# Fitting a nanobody to an endonuclease

A histidine at the start of a short helix marks this site on the target, an endonuclease. A loop leads into it, and another helix lies alongside. The binder is a nanobody, with residues numbered sequentially along each chain rather than by an antibody scheme.

Target sequence: MTRINVVPPSELHDKHLLAEYRELPRVFGASKKWHARGGRVRDLPKTYRLGKGHVLFFYDKLQFCFSRQMAIYKECKRRGFNVQYAPSHDLIGWAPNYLLGNYLPTRAALRINRQRIRERLATMKA

Starting nanobody: QVQLVESGGGLVQPGGSLRLSCAASGFTFRKYSFYWVRQAPGKGPEWLSHMDAKGKSKKYTDSVKGRFTISRDNAKNTLYLQMNSLKPDDTAVYYCVASRKSSRRRTYWGQGTQVTVSS

Predicted structure:
Amino acid sequence: MTRINVVPPSELHDKHLLAEYRELPRVFGASKKWHARGGRVRDLPKTYRLGKGHVLFFYDKLQFCFSRQMAIYKECKRRGFNVQYAPSHDLIGWAPNYLLGNYLPTRAALRINRQRIRERLATMKA
Amino acid sequence: QVQLVESGGGLVQPGGSLRLSCAASGFTFRKYSFYWVRQAPGKGPEWLSHMDAKGKSKKYTDSVKGRFTISRDNAKNTLYLQMNSLKPDDTAVYYCVASRKSSRRRTYWGQGTQVTVSS
Repeated sequence: MTRINVVPPSELHDKHLLAEYRELPRVFGASKKWHARGGRVRDLPKTYRLGKGHVLFFYDKLQFCFSRQMAIYKECKRRGFNVQYAPSHDLIGWAPNYLLGNYLPTRAALRINRQRIRERLATMKA
Repeated sequence: QVQLVESGGGLVQPGGSLRLSCAASGFTFRKYSFYWVRQAPGKGPEWLSHMDAKGKSKKYTDSVKGRFTISRDNAKNTLYLQMNSLKPDDTAVYYCVASRKSSRRRTYWGQGTQVTVSS
């Protein structure tokens, strides 16, 4: 399952940051397939959520995902990780403009994401 | 050694025009797709426009469609962004980005050029 955080990348543990670096770009291909199968924006989840619908929520927010991929890449470089691939436009160039939405995380979305991050950190240290 | 160097930025009044250039070296220019990204202070990067390697497909986001034109000159290894009807909201650092059309993707970014639209 692709995992997409909405907190600033600086809040992520190294392992979570690198995982998102590798997994975030999968949203673009998944959105493309969903669109090709006749996916409708009105059927997408309305709010950020964990579990079922987590990635689906982002299928019309591809500008946000592109901007986030950039932010993740920059944070990886700042930490000294050897990441070779900055975001590629080819991942979103196929998309009609109504799928290139932006997104400002709500206070609720940030709380959900931070709680999940704390839970994951607890299981890593256990 | 790959280089992308943007130029042509500056201060311009609302309604004005600028042409940005992106000079490329260290790779086979005609085989690369290109796009423009901008980043305003305190905001995330915004994808603006894309052109494929063949120059046949051009795409623009709604915020710039009809005002900005992407073009390339393969003989000069240079990508351009013609920006007309500039607005204060267009103030940002503008980056050109090259994507390689191959079995393994590589993406190169320029250092950016500042565009400031203010009266």

Every structure and every effect on binding here comes from computation, not experiment. Each mutant is built on, and compared with, the best design so far, called the template.

At the start, the histidine, target H89, touches binder Y35, W47 and H50. The binder's framework covers the neighboring helix, including target F66 and M70, while CDR3 reaches the loop at target A86.

## Around target H89 and its loop

Q: Does T107Y, in CDR3, make the binder–target association less stable?

A: Yes, far less stable by prediction. Binder T107 rests against target A86, whereas the tyrosine mutant cannot be placed reliably on the target. The ring may be too bulky for this spot.

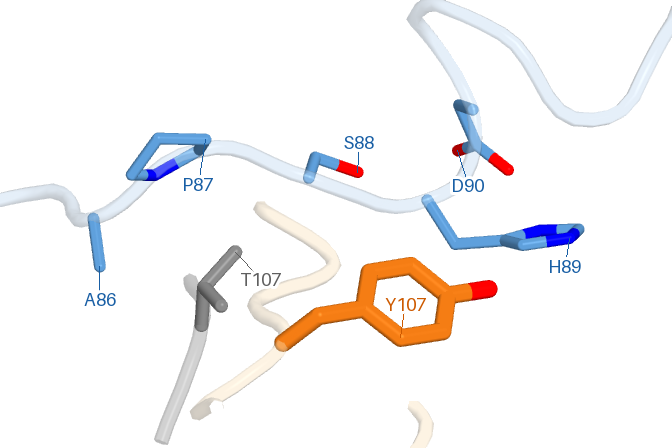
T107Y beside target A86 to D90, with the old side chain gray, the new one orange and target residues blue. Each close-up shows one of several predicted models, with close polar atoms joined by dashes; only those that persist from model to model count as bonds in the text.

Q: Where does Y35E, in CDR1, land relative to the template?

A: Below it in predicted binding. Binder Y35 touches target F66, S88 and H89 and hydrogen-bonds to the backbone of P87 and H89. Glutamate keeps only the H89 contacts, and binder V37 also leaves F66. A charge probably sits poorly among these rings.

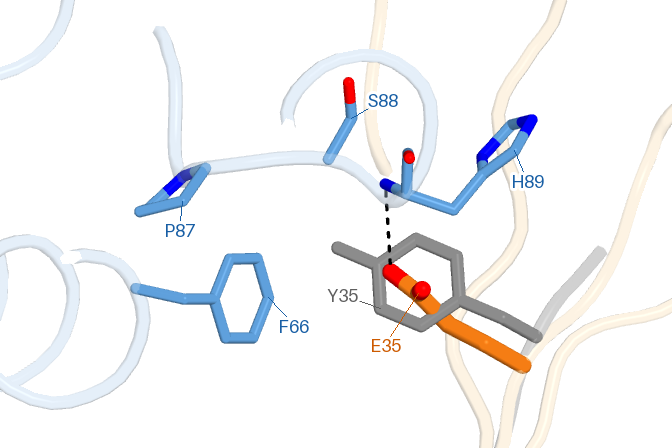
Y35E with target F66, P87, S88 and H89.

Q: True or false: F34M in CDR1, with R105I and T107N in CDR3, would cost the binder some binding.

A: True, the model predicts a loss. Position 34 has no stable contact either way, isoleucine loses R105's faint touch on target Y85, and residue 107 moves from target A86 to Y85. Binder W47 also lets go of H89. No single swap can be blamed.

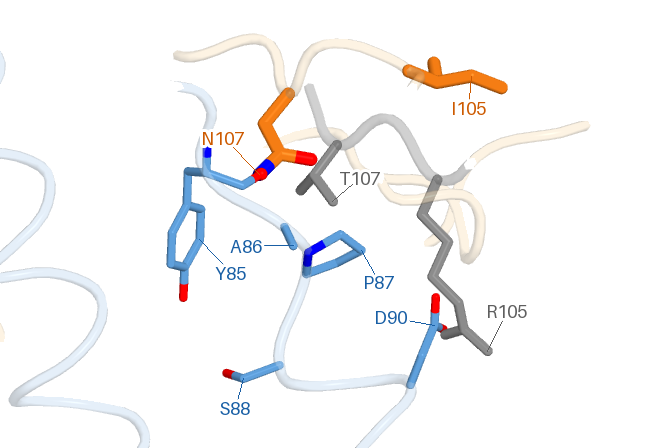
T107N and R105I near target Y85, A86 and S88.

Q: Does Y35S make the association less stable?

A: No, the computed association becomes more stable. Serine gives up tyrosine's reach to target F66, P87 and S88 but still touches and hydrogen-bonds to H89. Binder W47 and H50 lose that histidine, while V97 gains it and S33 bonds to target D90. The smaller side chain seems to let the surfaces settle differently. This mutant becomes the template.

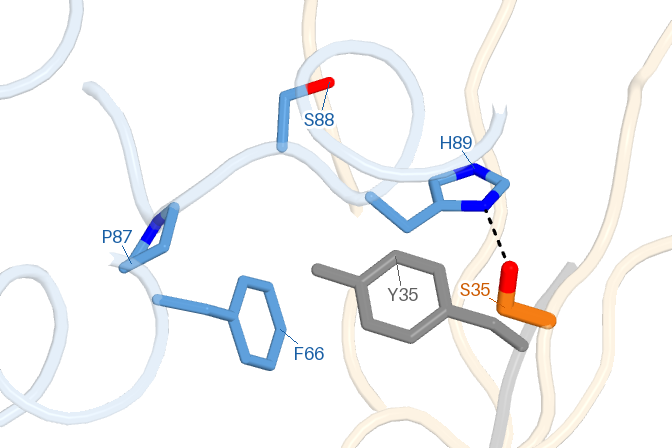
Y35S with target F66, P87, S88 and H89.

Q: Where does S35N land relative to the template?

A: Below it, the prediction says. Asparagine still lies against target H89 but loses serine's hydrogen bond. Its longer amide may not suit the geometry.

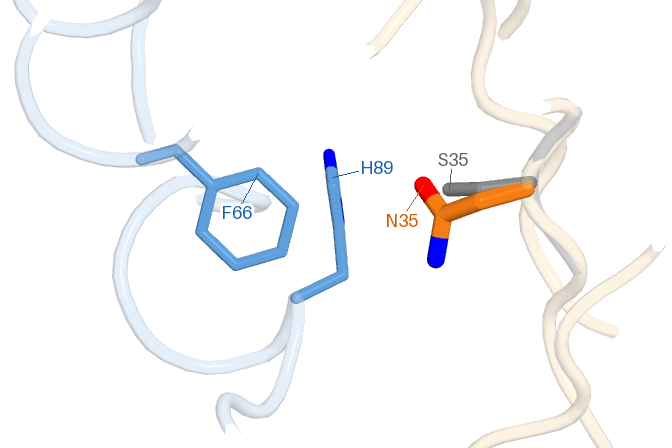
S35N near target F66 and H89, with the old binder laid onto the new pose.

Q: True or false: S57D in CDR2, with S99E and T107A in CDR3, would cost some binding.

A: False; predicted binding is about the same. Position 57 stays clear of the target. Binder S99 bonds to target H89, and glutamate extends across S88, H89 and D90, though this brings two negative charges close. Alanine loses T107's hydrogen bond to target S88 and only grazes the loop. Gains and losses may cancel, and the template stays.

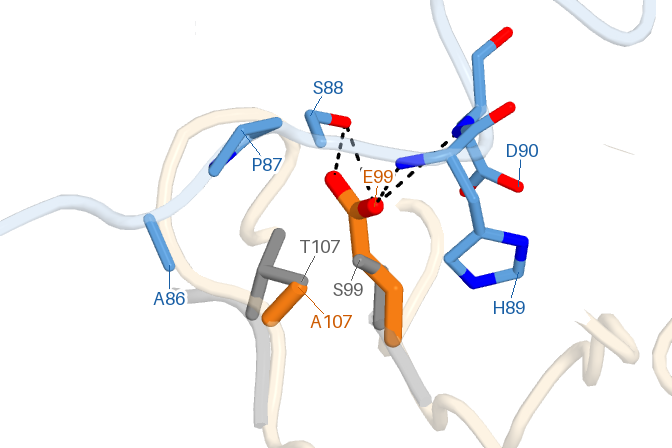
S99E and T107A along target A86 to D90.

Q: Do Y32L in CDR1, S99E and T107N together make the association less stable?

A: No, it is predicted to be more stable. Neither residue at 32 holds the target. Binder E99 hydrogen-bonds to target S88 and the H89 backbone, while N107 trades threonine's S88 bond for bonds to the backbone of A86 and P87. Binder W47 and H50 return to H89 and R105 meets S88, although S33 loses D90 and S35 loosens from H89.

S99E and T107N have each appeared in a mutant that brought no gain, so credit belongs to the combination. All three swaps enter the template.

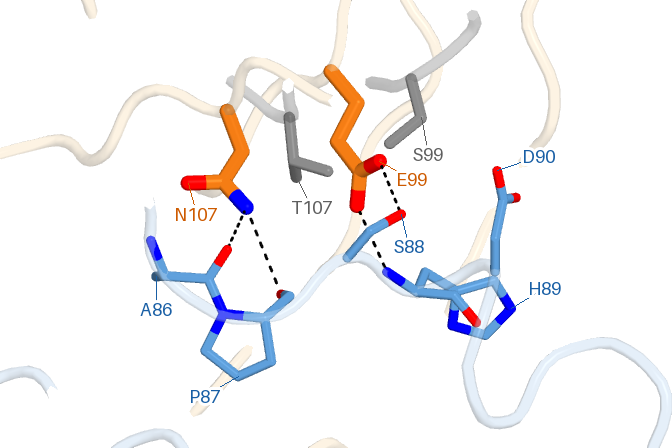
T107N and S99E along target A86 to D90.

## CDR3 and its neighbors

Q: Where does a mutant with H50K in CDR2, R105L and N107Y land?

A: Far below the template in the model, which finds no convincing complex. The swaps replace the side chains meeting target H89, S88 and A86, respectively. Tyrosine at 107 is a suspect given its earlier result, but it is not isolated here.

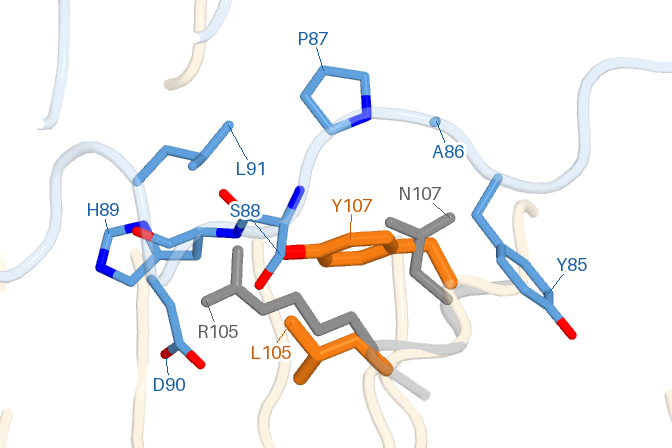
N107Y and R105L near target Y85 to L91, with the mutant laid onto the template's pose.

Q: True or false: N107E would cost some binding.

A: True, and the predicted loss is large, with no dependable binding position. Asparagine's amide can donate hydrogen bonds to the backbone carbonyls of target A86 and P87. Glutamate is longer and offers only acceptors, a likely mismatch.

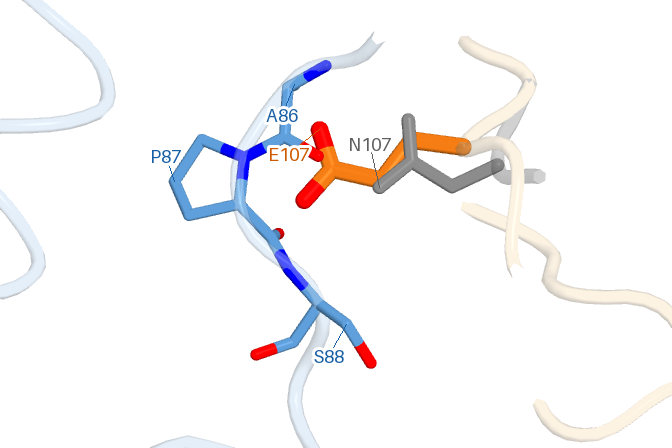
N107E beside target A86, P87 and S88, with the mutant laid onto the template's pose.

Q: Does R105V make the association less stable?

A: Yes, according to the model. Arginine lies against target S88, whereas valine only brushes Y85 and A86, and binder N107 loses its bond to A86. Arginine's reach or charge may help seat CDR3.

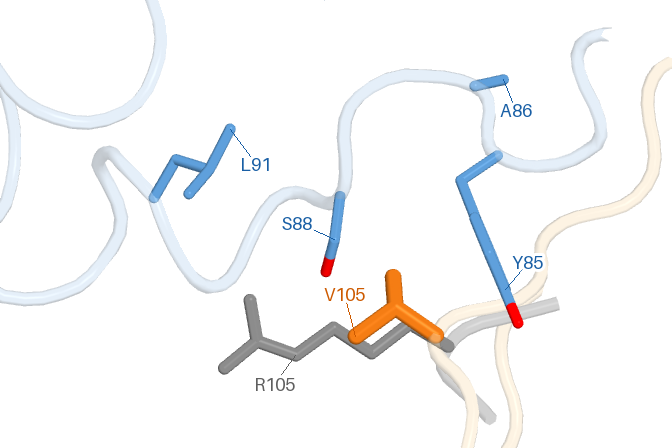
R105V with target Y85, A86, S88 and L91.

## The rim of target H89

Q: Where does S35N land on the present template?

A: Far below it, by prediction. Both side chains merely skim target H89, so local contacts do not explain the drop. Farther away, binder P45 loses its bond to target S67, and Y60 and D62 lose theirs to N97, while W47 and T61 gain contact with Q63. The framework appears to shift.

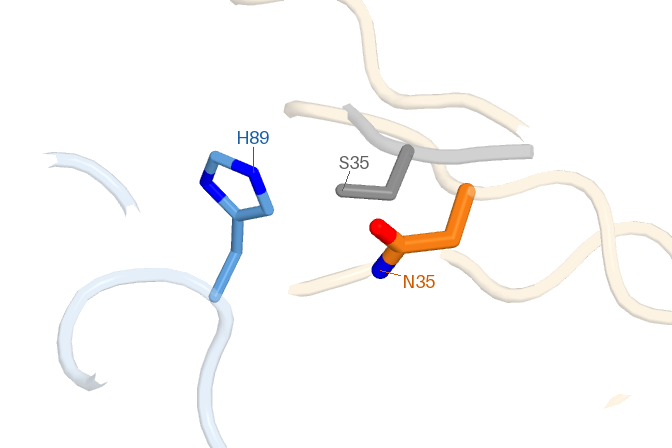
S35N beside target H89.

Q: True or false: S35E, H50V and E99G together would cost some binding.

A: True, a great deal in the model, and no trustworthy arrangement emerges. All three positions border target H89, and glycine removes the side chain that bonds to S88. Their separate effects are unknown.

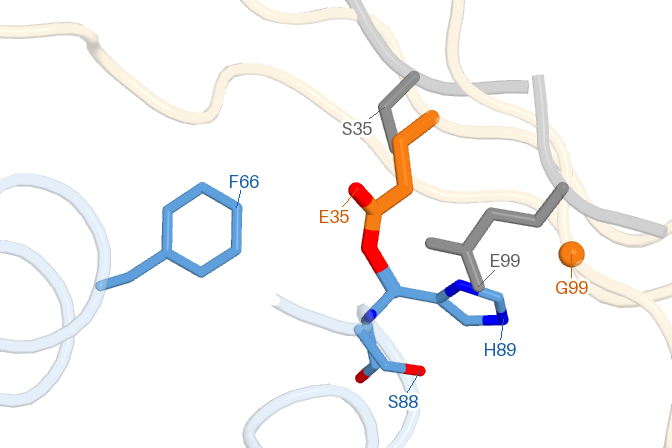
S35E and E99G near target F66, S88 and H89.

Q: Does S35R make the association less stable?

A: Yes, the predicted stability falls sharply and the docking becomes uncertain. Serine sits at the edge of target H89, where a long, charged arginine probably cannot be accommodated.

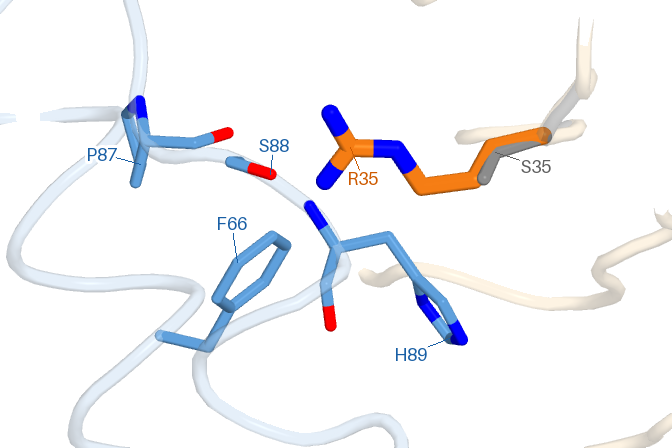
S35R near target F66 and H89, with the mutant laid onto the template's pose.

Q: Where does E99H land relative to the template?

A: Far below it in computed binding. Glutamate's bonds to target S88 and the H89 backbone vanish, leaving histidine hardly in contact with H89. The binder shifts, with W47 and H50 leaving H89 and R105 leaving S88. Those bonds seem to matter more than relieving the repulsion from target D90.

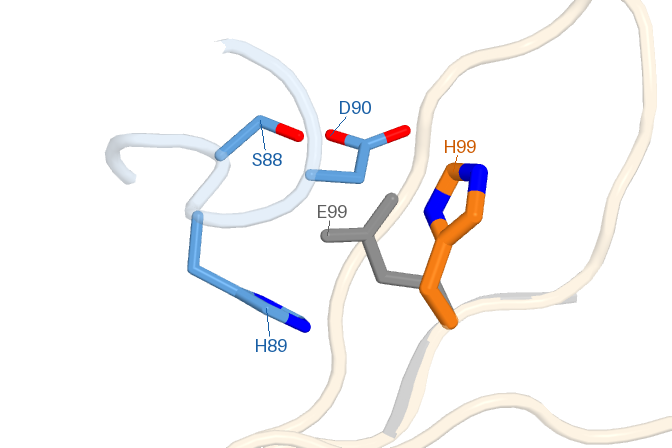
E99H with target S88, H89 and D90, the old binder laid onto the new pose.

## The loops on either side

Q: True or false: R105M would cost some binding.

A: True, with a large predicted loss. Methionine gives up target S88 and only grazes Y85. Binder S33 and S35 regain bonds to D90 and H89, but W47 loses close contact with H89. Since methionine is also long, arginine's charged, polar tip may matter more than length alone.

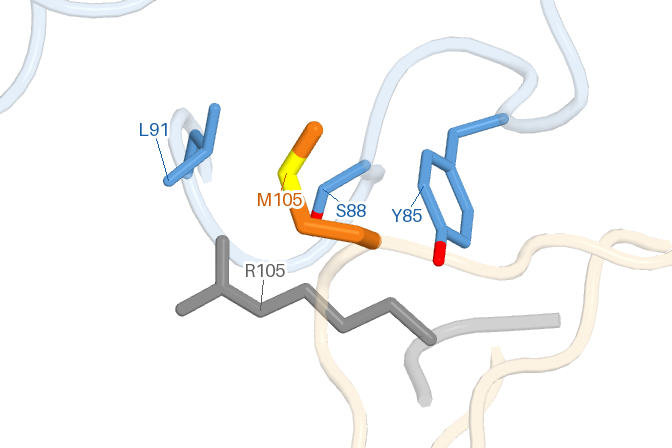
R105M with target Y85, S88 and L91.

Q: Do K59F in CDR2, E99T and N107L together make the association less stable?

A: Yes, much less stable in the model, which cannot settle on a complex. The replaced side chains hydrogen-bond to target A95, to S88 and H89, and to A86 and P87, respectively. Any of these losses could contribute.

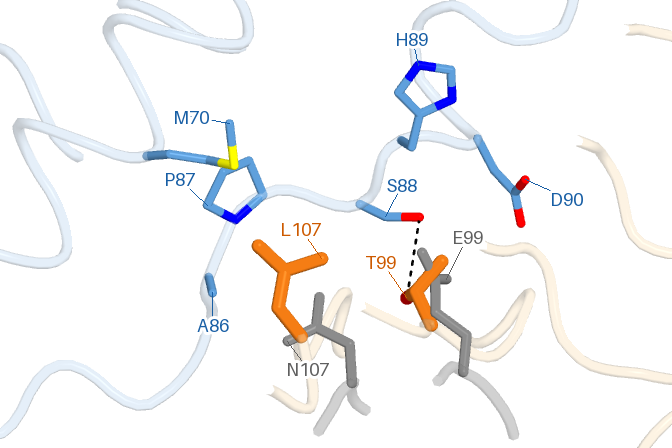
N107L and E99T near target M70 and A86 to D90.

Q: Where does N107V land relative to the template?

A: Above it in predicted binding. Valine gives up asparagine's bonds to the target backbone and nestles against A86 and S88, while binder R105 leaves S88. Those bonds are therefore dispensable in the model, and a compact, uncharged shape seems to suit this spot. The swap joins the template.

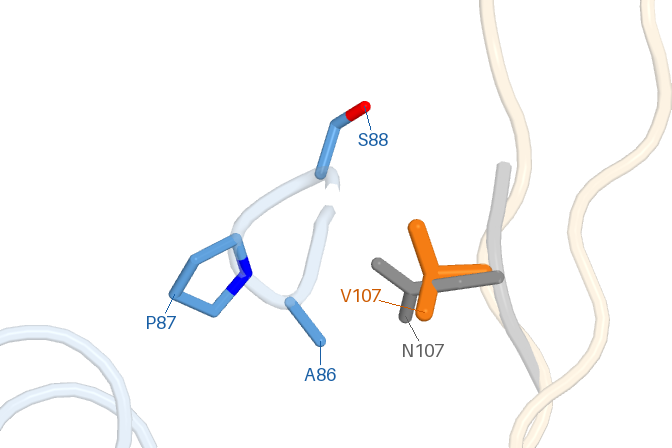
N107V beside target A86, P87 and S88.

Q: True or false: K59L would cost some binding.

A: True; the predicted loss is large, and no reliable placement remains. Lysine hydrogen-bonds to the backbone of target A95, which leucine's side chain cannot do. That bond may anchor this edge of the interface.

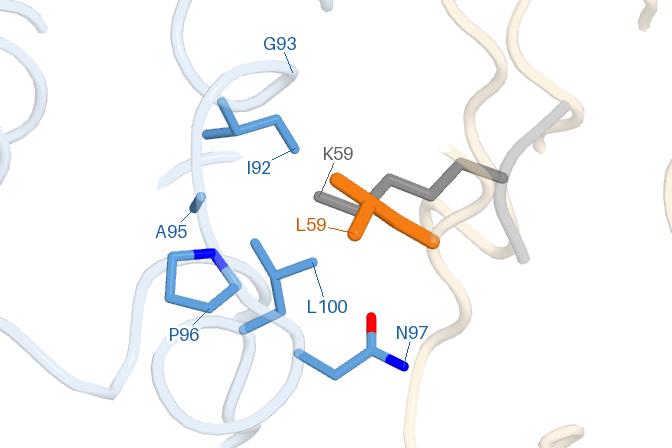
K59L near target A95, P96 and N97.

## What this target wants

The best design carries Y32L, Y35S, S99E and T107V. It is predicted to bind far better than the start, with a confidently modelled interface.

Final nanobody: QVQLVESGGGLVQPGGSLRLSCAASGFTFRKLSFSWVRQAPGKGPEWLSHMDAKGKSKKYTDSVKGRFTISRDNAKNTLYLQMNSLKPDDTAVYYCVAERKSSRRRVYWGQGTQVTVSS

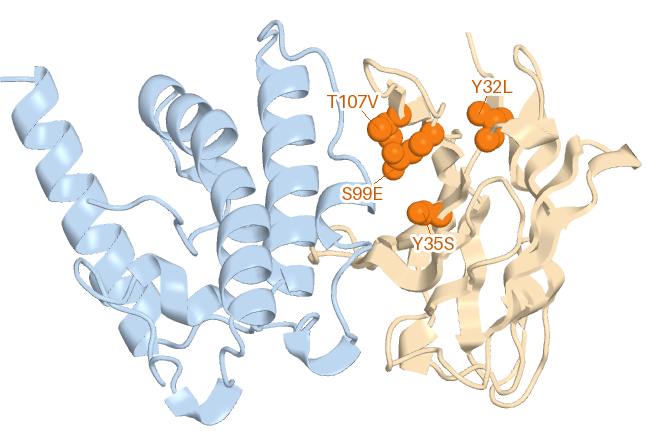
The whole final complex, with the target pale blue, the binder pale orange and side chains that differ from the start as orange spheres.

The predictions favor a framework that covers the target's helices: binder V37, P45 and W109 against M70, Q39 bonded to K74, and W47 against F66, H89 and I92, with H50 also on H89. Binder Y60 and D62 hold target N97. Apart from H50, changed only alongside other swaps, these positions are untested.

Among tested positions, the predictions favor a small serine at 35, lysine at 59 to reach the A95 backbone, and glutamate at 99 to bond with S88 and H89. They also favor arginine at 105, which in the final model forms a salt bridge with target D90, and a compact valine at 107 against A86 and S88. L32 has no demonstrated role of its own.

They argue against larger or charged residues at 35, histidine at 99, tyrosine or glutamate at 107, and nonpolar replacements for K59 or R105.